# Substitutions in a nanobody directed at a PIN domain protein

Target, a PIN domain-containing protein from Thermoprotei: MRRTSCKVLLDTSTLMLIYDGVDPIELIDDAMEAKCEYLVPEPVIDELIRLSTQGLGFKSKAARLALKYLSGKVSVISLKGKKFKTADDFIKEYVKLNPDVIVATLDEDLKNYLKKLGIRIITWWFSKRKFIEI

Starting binder, a nanobody (VHH): QVQLVESGGGSVQAGGSLRLSCAASGSTFFIIAMGWYRQAPGKQRELVAAINIFGRTKYADFVKGRFTISRDNAKNTVYLQMNSLKPEDTAVYYCKAQAVDDDDFDAAYDYWGQGTQVTVSS

Modelled complex:
Amino acid sequence: MRRTSCKVLLDTSTLMLIYDGVDPIELIDDAMEAKCEYLVPEPVIDELIRLSTQGLGFKSKAARLALKYLSGKVSVISLKGKKFKTADDFIKEYVKLNPDVIVATLDEDLKNYLKKLGIRIITWWFSKRKFIEI
Amino acid sequence: QVQLVESGGGSVQAGGSLRLSCAASGSTFFIIAMGWYRQAPGKQRELVAAINIFGRTKYADFVKGRFTISRDNAKNTVYLQMNSLKPEDTAVYYCKAQAVDDDDFDAAYDYWGQGTQVTVSS
Repeated sequence: MRRTSCKVLLDTSTLMLIYDGVDPIELIDDAMEAKCEYLVPEPVIDELIRLSTQGLGFKSKAARLALKYLSGKVSVISLKGKKFKTADDFIKEYVKLNPDVIVATLDEDLKNYLKKLGIRIITWWFSKRKFIEI
Repeated sequence: QVQLVESGGGSVQAGGSLRLSCAASGSTFFIIAMGWYRQAPGKQRELVAAINIFGRTKYADFVKGRFTISRDNAKNTVYLQMNSLKPEDTAVYYCKAQAVDDDDFDAAYDYWGQGTQVTVSS
């Protein structure tokens, strides 16, 4: 069994790209030129499940597609004994304890926070339809 | 469409144990969560336990650690291990699945089993 040299954390914003036909794992592996291990915060899973049952809007369909996509492909991570209001708060705490993780996100406020901590970030380049490390 | 088949119900003395099973079958479906609800005569159906596709569980307060929900992803089957049963646990237990059509993901649907009777004698 071969282990990858990269661990990538996916947030909700990255996963919503699946609705637009993006395969985030494949395209992040391409950008990293490696087979990475993929992690999803438990609060992101909770949000996707909540969205998936809220009707027929595009966000609900995107959440259902994301749940199917993630099945069998990712590890769901939690922080023992801690509760977080938002996925962003979870991510901010997680990276302090796990500074080698790469965070895939489209959220500008989260990117700015992570840059200050020196955390590696990969994001979506809309016009080129590819992921890029920033 | 999804069909749910419960099994494992029956009669037991107080303090005993039962293990319920619910197998989901059908074509072109993707299950996002499964769970157990119960209904005693004259009462509303209430959540007992639920588990999502990634294994996260939720329990009603009255369970108080006596029941454990688990799933087998390969078999689309959910289990409820019920220990330290009380007469108050007597009810029809229903399996529920939340699922989407694998083809288009336009909506999520709730599916229910027929129910299995659990009777706990004092």

The site was mostly helical. It combined hydrophobic target residues (Ile45, Ile49, Leu65, Leu67, Leu70 and, on a strand, Val76) with an acidic pair (Glu42, Asp46) and a basic stretch (Lys61, Arg64, Lys68). All three of the binder's CDR loops reached it.

All structures and binding outcomes described here came from computation, not experiment. Residues are numbered sequentially along each chain, not by an antibody scheme. Each design carried one or two binder substitutions and was compared with the template, meaning the best design up to that point.

## 1. Phenylalanine 54 to leucine

The binder's Phe54, in CDR2, packed against the target's Ile45, Leu70 and Val76. With leucine in its place, the binder was predicted to underperform the template.

The complex could not be modelled reliably, so the new contacts were unknown. Leucine may have been too small to cover this hydrophobic patch. Phe54 stayed.

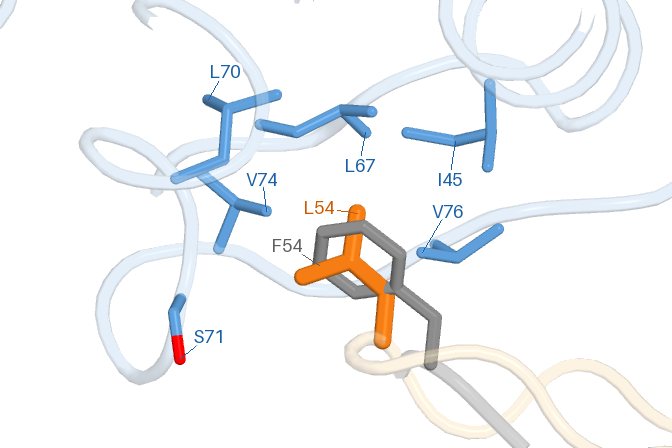
Phenylalanine 54 to leucine near target Ile45, Leu70 and Val76, with the old side chain gray, the new one orange and target residues blue. Each close-up shows one of several predicted models, with close polar atoms joined by dashes; only those that persist from model to model count as bonds in the text.

## 2. Alanine 33 to isoleucine

Ala33, in CDR1, had no consistent contact with the target. The isoleucine variant, modelled in the complex, was seemingly a stronger binder.

Ile33 reached the target's Ile49, although the binder's Phe30 lost touch with target Ser71. The longer side chain probably buried hydrophobic surface that a methyl group could not reach. This design became the template.

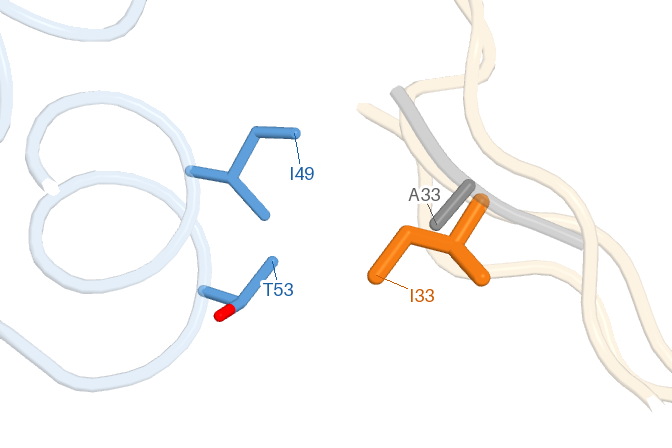
Alanine 33 to isoleucine, with target Ile49 and Thr53.

## 3. Aspartate 102 to serine and phenylalanine 105 to isoleucine

In CDR3, Asp102 formed a salt bridge with the target's Lys68. Phe105 lay against target Lys61, Arg64, Leu65 and Lys68, with a backbone hydrogen bond to Arg64. Predicted affinity for the double variant was lower than for the template.

Ser102 made a backbone hydrogen bond to Lys68 in place of the salt bridge, and Ile105 no longer packed against Arg64 or Lys68. Either loss could have been responsible, and neither substitution was kept.

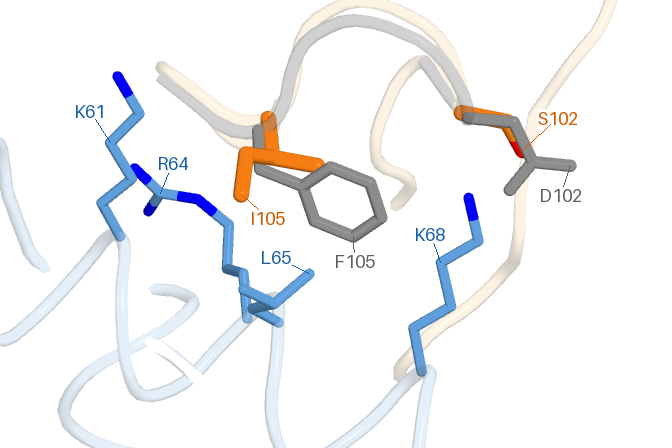
Aspartate 102 to serine and phenylalanine 105 to isoleucine, with target Lys61, Arg64, Leu65 and Lys68.

## 4. Glutamine 98 to phenylalanine

Gln98, in CDR3, rested on the target's Thr53. When introduced here, phenylalanine improved predicted binding.

The ring covered both Ser52 and Thr53 of the target, plausibly because a flat, rigid group fitted over these small residues better than a flexible amide. Elsewhere, the binder's Ala108 gained contact with target Arg64, while its Asp106 lost a backbone hydrogen bond to that residue. Phe98 joined Ile33 in the template.

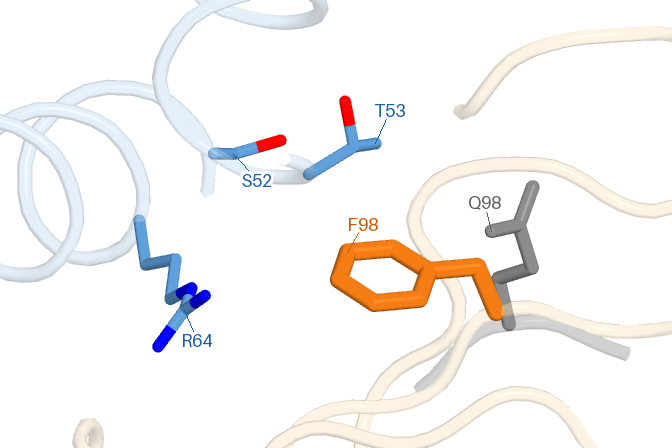
Glutamine 98 to phenylalanine, with target Ser52, Thr53 and Arg64.

## 5. Phenylalanine 54 to tryptophan

The binder's Phe54 now touched target Ser71 as well as Ile45, Leu70 and Val76. On this prediction, tryptophan would make binding much weaker.

Trp54 exchanged Ser71 for Leu67 and kept the other partners, so lost contact hardly explained the drop. Together with the leucine result, this suggested a patch sensitive to shape as well as hydrophobicity. The template was unchanged.

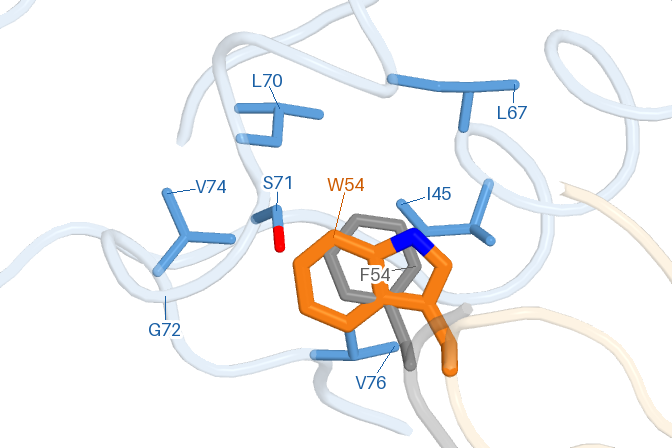
Phenylalanine 54 to tryptophan, with target Ile45, Leu67, Leu70, Ser71 and Val76.

## 6. Phenylalanine 98 to tryptophan

The binder's Phe98 spanned target Ser52 and Thr53. Tryptophan rendered the modelled binder far less potent at binding the target.

Trp98 touched only Thr53. The binder's Ile32 also parted from target Ile49, and its Ala108 from Arg64, which suggested that the larger ring disturbed neighbouring packing. Phe98 was retained.

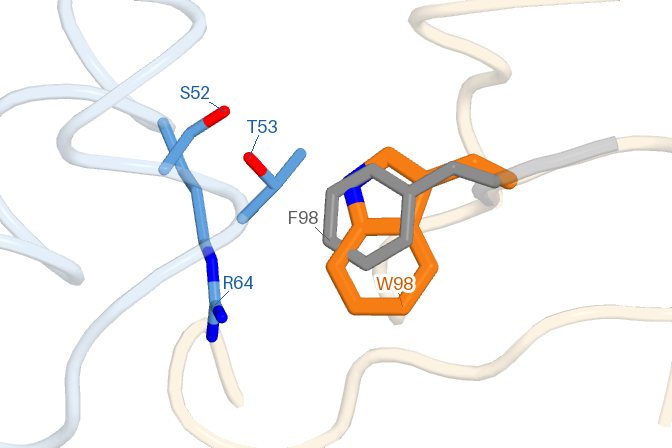
Phenylalanine 98 to tryptophan, with target Ser52, Thr53 and Arg64.

## 7. Phenylalanine 54 to tyrosine

This substitution added a hydroxyl to the ring that sat among target Ile45, Leu70, Ser71 and Val76. With tyrosine in place, the modelled binder appeared to fall far short of the template.

Tyr54 packed on Leu67 and hydrogen-bonded to its backbone, but lost Leu70 and Ser71. Accommodating the hydroxyl may have drawn the ring out of a close fit that leucine and tryptophan had also failed to reproduce. Phe54 remained.

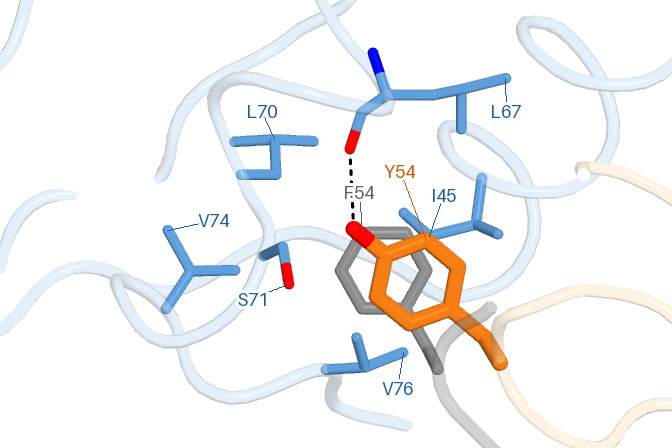
Phenylalanine 54 to tyrosine, with target Ile45, Leu67, Leu70, Ser71 and Val76.

## 8. Isoleucine 32 to methionine

Ile32, in CDR1, contacted the target's Ile49 and Leu67. In the modelled complex, the methionine variant looked like a weaker binder.

The nanobody adopted a different pose, with Met32 against target Tyr19. A compact, branched side chain may have held the original arrangement better than a long, flexible one. The substitution was dropped.

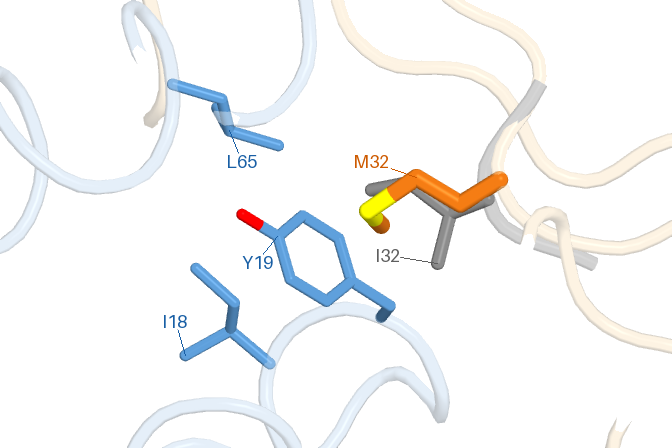
Isoleucine 32 to methionine, with target Ile18, Tyr19 and Leu65, and the old binder laid onto the new pose.

## 9. Phenylalanine 30 to tyrosine and isoleucine 53 to arginine

The binder's Phe30, in CDR1, lay against target Arg64 and Lys68, and its Ile53, in CDR2, touched target Ser71. Affinity was predicted to be far lower with the two substitutions.

No trustworthy pose emerged. Both changes put polar groups on previously nonpolar side chains, but their effects could not be separated. The template stood.

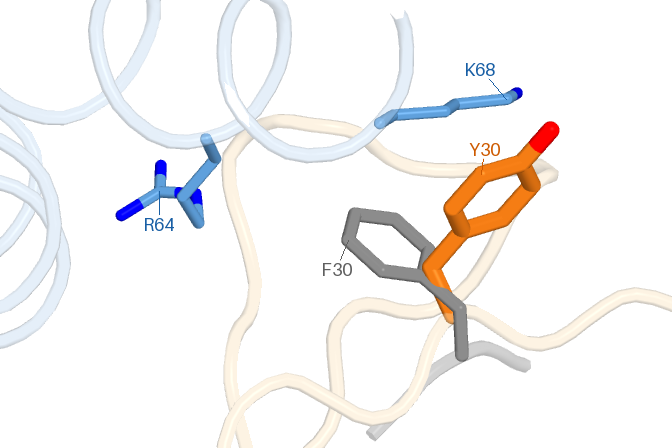
Phenylalanine 30 to tyrosine, with target Arg64 and Lys68.

## 10. Aspartate 106 to proline

Asp106, in CDR3, only grazed the target's Lys61 and Arg64. Introducing proline severely impaired predicted binding.

Pro106 packed on Lys61 and made a backbone hydrogen bond to Arg64, but its neighbour in the binder, Phe105, lost those same two interactions. Proline restricts the backbone and lacks an amide hydrogen, so it probably distorted the loop. It was not adopted.

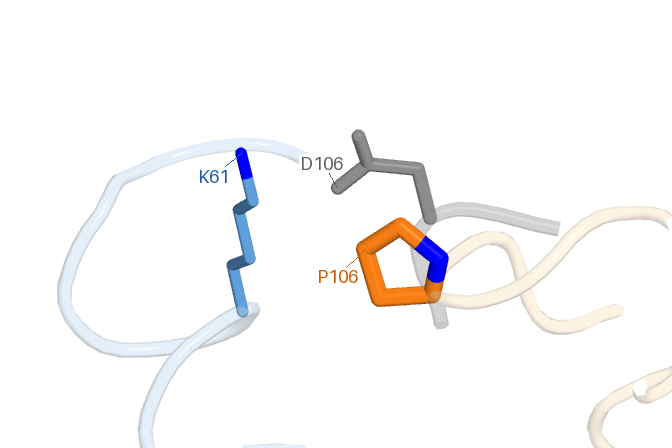
Aspartate 106 to proline, with target Lys61 and the old binder laid onto the new pose.

## 11. Aspartate 106 to glutamate

This substitution lengthened the same acidic side chain at the fringe of target Lys61 and Arg64. According to the prediction, it would leave binding about the same.

Glu106 packed against Lys61 and formed a salt bridge with it, while the binder's Arg56 lost its bridge to target Asp46. The two may have cancelled, or an ion pair here may simply have been worth little. The template kept aspartate.

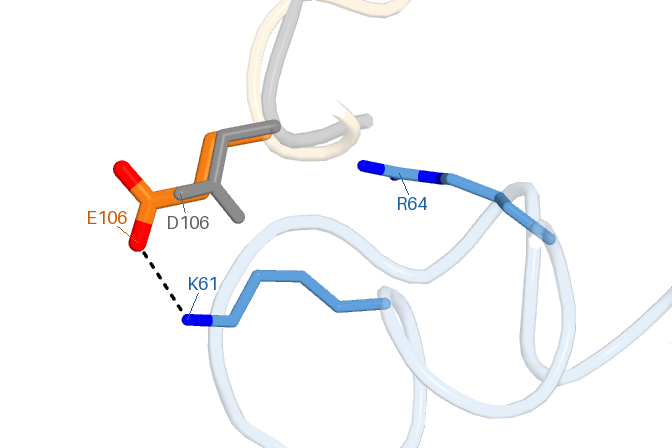
Aspartate 106 to glutamate, with target Lys61 and Arg64.

## 12. Asparagine 52 to leucine

The binder's Asn52, in CDR2, packed on target Ile49. Leucine rendered it a less potent binder in the model.

Leu52 still touched Ile49, and the binder's Ile53 gained contact with target Leu67, so the contacts did not explain the decline. Greater hydrophobicity alone was apparently not enough. The substitution was discarded.

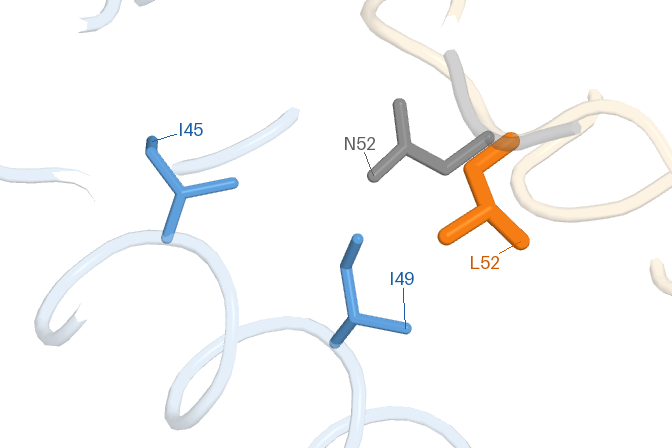
Asparagine 52 to leucine, with target Ile45 and Ile49.

## 13. Asparagine 52 to tyrosine and phenylalanine 105 to leucine

The binder's Asn52 rested on target Ile49, and its Phe105 on target Lys61, Arg64, Leu65 and Lys68. With both substitutions in place, the binder was predicted to outbind the template.

Tyr52 stayed on Ile49. Leu105 gave up packing on Arg64 and Lys68 but reached target Tyr19, keeping Lys61, Leu65 and the backbone hydrogen bond to Arg64. The binder's Arg56 lost its salt bridge to target Glu42. A ring over Ile49, a better hydrophobic fit near Tyr19, or both could have accounted for the gain. The pair entered the template.

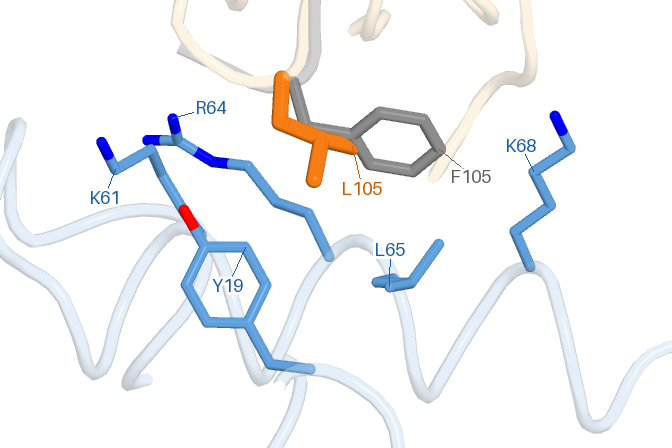
Phenylalanine 105 to leucine, with target Tyr19, Lys61, Arg64, Leu65 and Lys68.

## 14. Isoleucine 53 to valine and aspartate 101 to proline

The binder's Ile53 now packed on target Leu67, whereas Asp101, in CDR3, had no lasting target contact. Modelled with the target, the double variant seemed a weaker binder.

Val53 merely brushed Ile49 and Leu67, and Pro101 found no steady partner. The binder's Leu105 also lost target Lys61. The shorter side chain or a stiffened CDR3 might have been the cause. Neither substitution was carried forward.

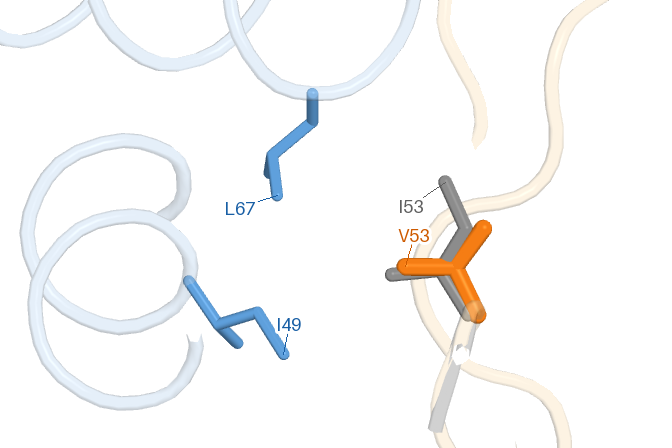
Isoleucine 53 to valine, with target Ile49 and Leu67.

## 15. Leucine 105 to tryptophan

The binder's Leu105 contacted target Tyr19, Lys61 and Leu65 and made a backbone hydrogen bond to Arg64. The tryptophan variant's computed affinity was far below the template's.

Of these interactions, Trp105 kept only Leu65. A space that had accommodated phenylalanine and leucine was probably too small for a double ring. Leu105 stayed.

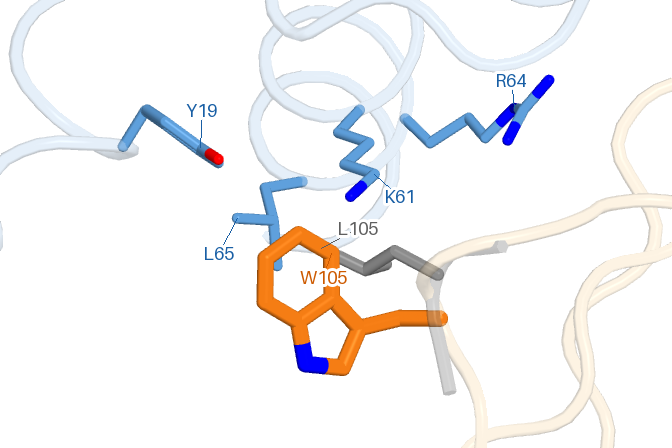
Leucine 105 to tryptophan, with target Tyr19, Lys61, Arg64 and Leu65.

## 16. Aspartate 106 to alanine

In this template, the binder's Asp106 packed against target Lys61 and formed a salt bridge with it. Introducing alanine had essentially no effect on predicted binding.

Ala106 made only glancing contact with target Leu56, Lys61 and Arg64. Since glutamate had also been neutral and proline harmful, backbone geometry seemed to matter more here than charge. The template was left as it was.

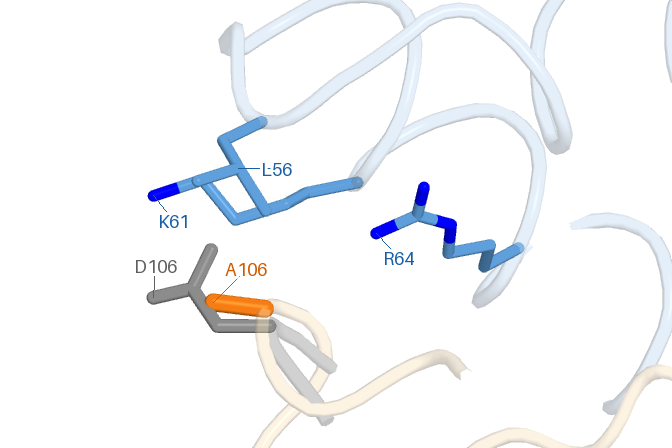
Aspartate 106 to alanine, with target Leu56, Lys61 and Arg64.

## 17. Isoleucine 53 to valine and tyrosine 109 to aspartate

The binder's Ile53 lay against target Leu67, and Tyr109, in CDR3, made no persistent target contact. On this prediction, the two substitutions would weaken binding.

Val53 scarcely reached Leu67, and Asp109 had no steady partner. Both valine designs had loosened this contact and moved the binder's Phe30 off target Arg64. That pointed toward valine, although it was never tried alone. Both substitutions were set aside.

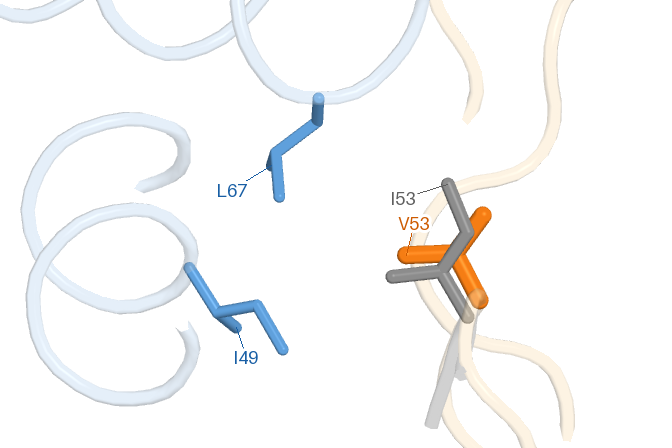
Isoleucine 53 to valine, with target Ile49 and Leu67.

## 18. Phenylalanine 30 to tyrosine and phenylalanine 98 to serine

The binder's Phe30 packed on target Arg64 and Lys68, and its Phe98 on target Ser52 and Thr53. Together, the substitutions rendered the binder far less potent in the prediction.

Tyr30 kept Lys68 and hydrogen-bonded to the backbone of Arg64, while Ser98 hardly touched Thr53. Losing the ring at 98 was a likely cost, given design 4, but Tyr30 had also featured in the poorly performing design 9. The template was retained.

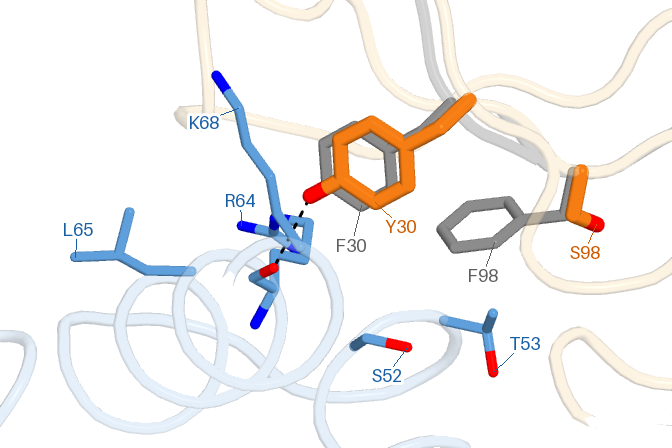
Phenylalanine 30 to tyrosine and phenylalanine 98 to serine, with target Ser52, Thr53, Arg64 and Lys68.

## The final design

Design 13 was the best overall, carrying alanine 33 to isoleucine, asparagine 52 to tyrosine, glutamine 98 to phenylalanine and phenylalanine 105 to leucine. Its interface was modelled with confidence, and it was predicted to bind far better than the starting nanobody.

Final sequence: QVQLVESGGGSVQAGGSLRLSCAASGSTFFIIIMGWYRQAPGKQRELVAAIYIFGRTKYADFVKGRFTISRDNAKNTVYLQMNSLKPEDTAVYYCKAFAVDDDDLDAAYDYWGQGTQVTVSS

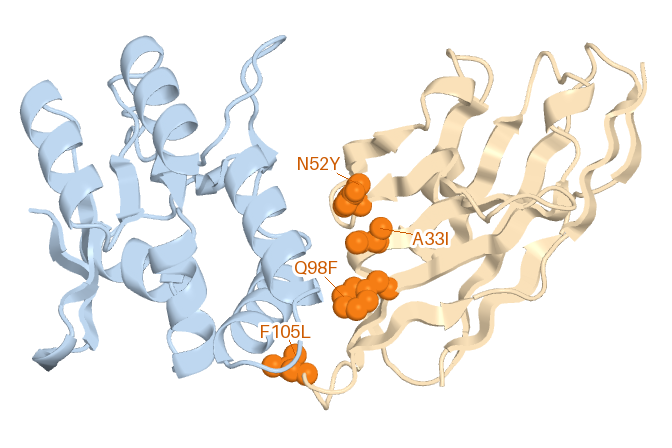
The whole final complex, with the target pale blue, the binder pale orange and side chains that differ from the start as orange spheres.

## What this target wants from a binder

The predictions favored closely fitted hydrophobic side chains. The clearest cases were the binder's Phe54 against target Ile45, Leu70 and Val76, its Phe98 over target Ser52 and Thr53, and its Ile32 and Ile33 around target Ile49. Binder Tyr52 on Ile49 and Leu105 near target Tyr19 and Leu65 were favored as a pair. Paired substitutions also argued, less firmly, for keeping Phe30 and Ile53 in the binder.

Charged residues complemented this core, with binder Arg56 facing target Glu42 and Asp46, and binder Asp102 facing Lys68. Neither was tested alone, and the salt bridge at binder position 106 appeared dispensable.

The predictions disfavored tryptophan at binder positions 54, 98 and 105, leucine or tyrosine at 54, leucine at 52, methionine at 32 and proline at 106. They favored side chains that filled the available space without displacing their neighbours, and an added hydrogen bond or salt bridge was not in itself enough.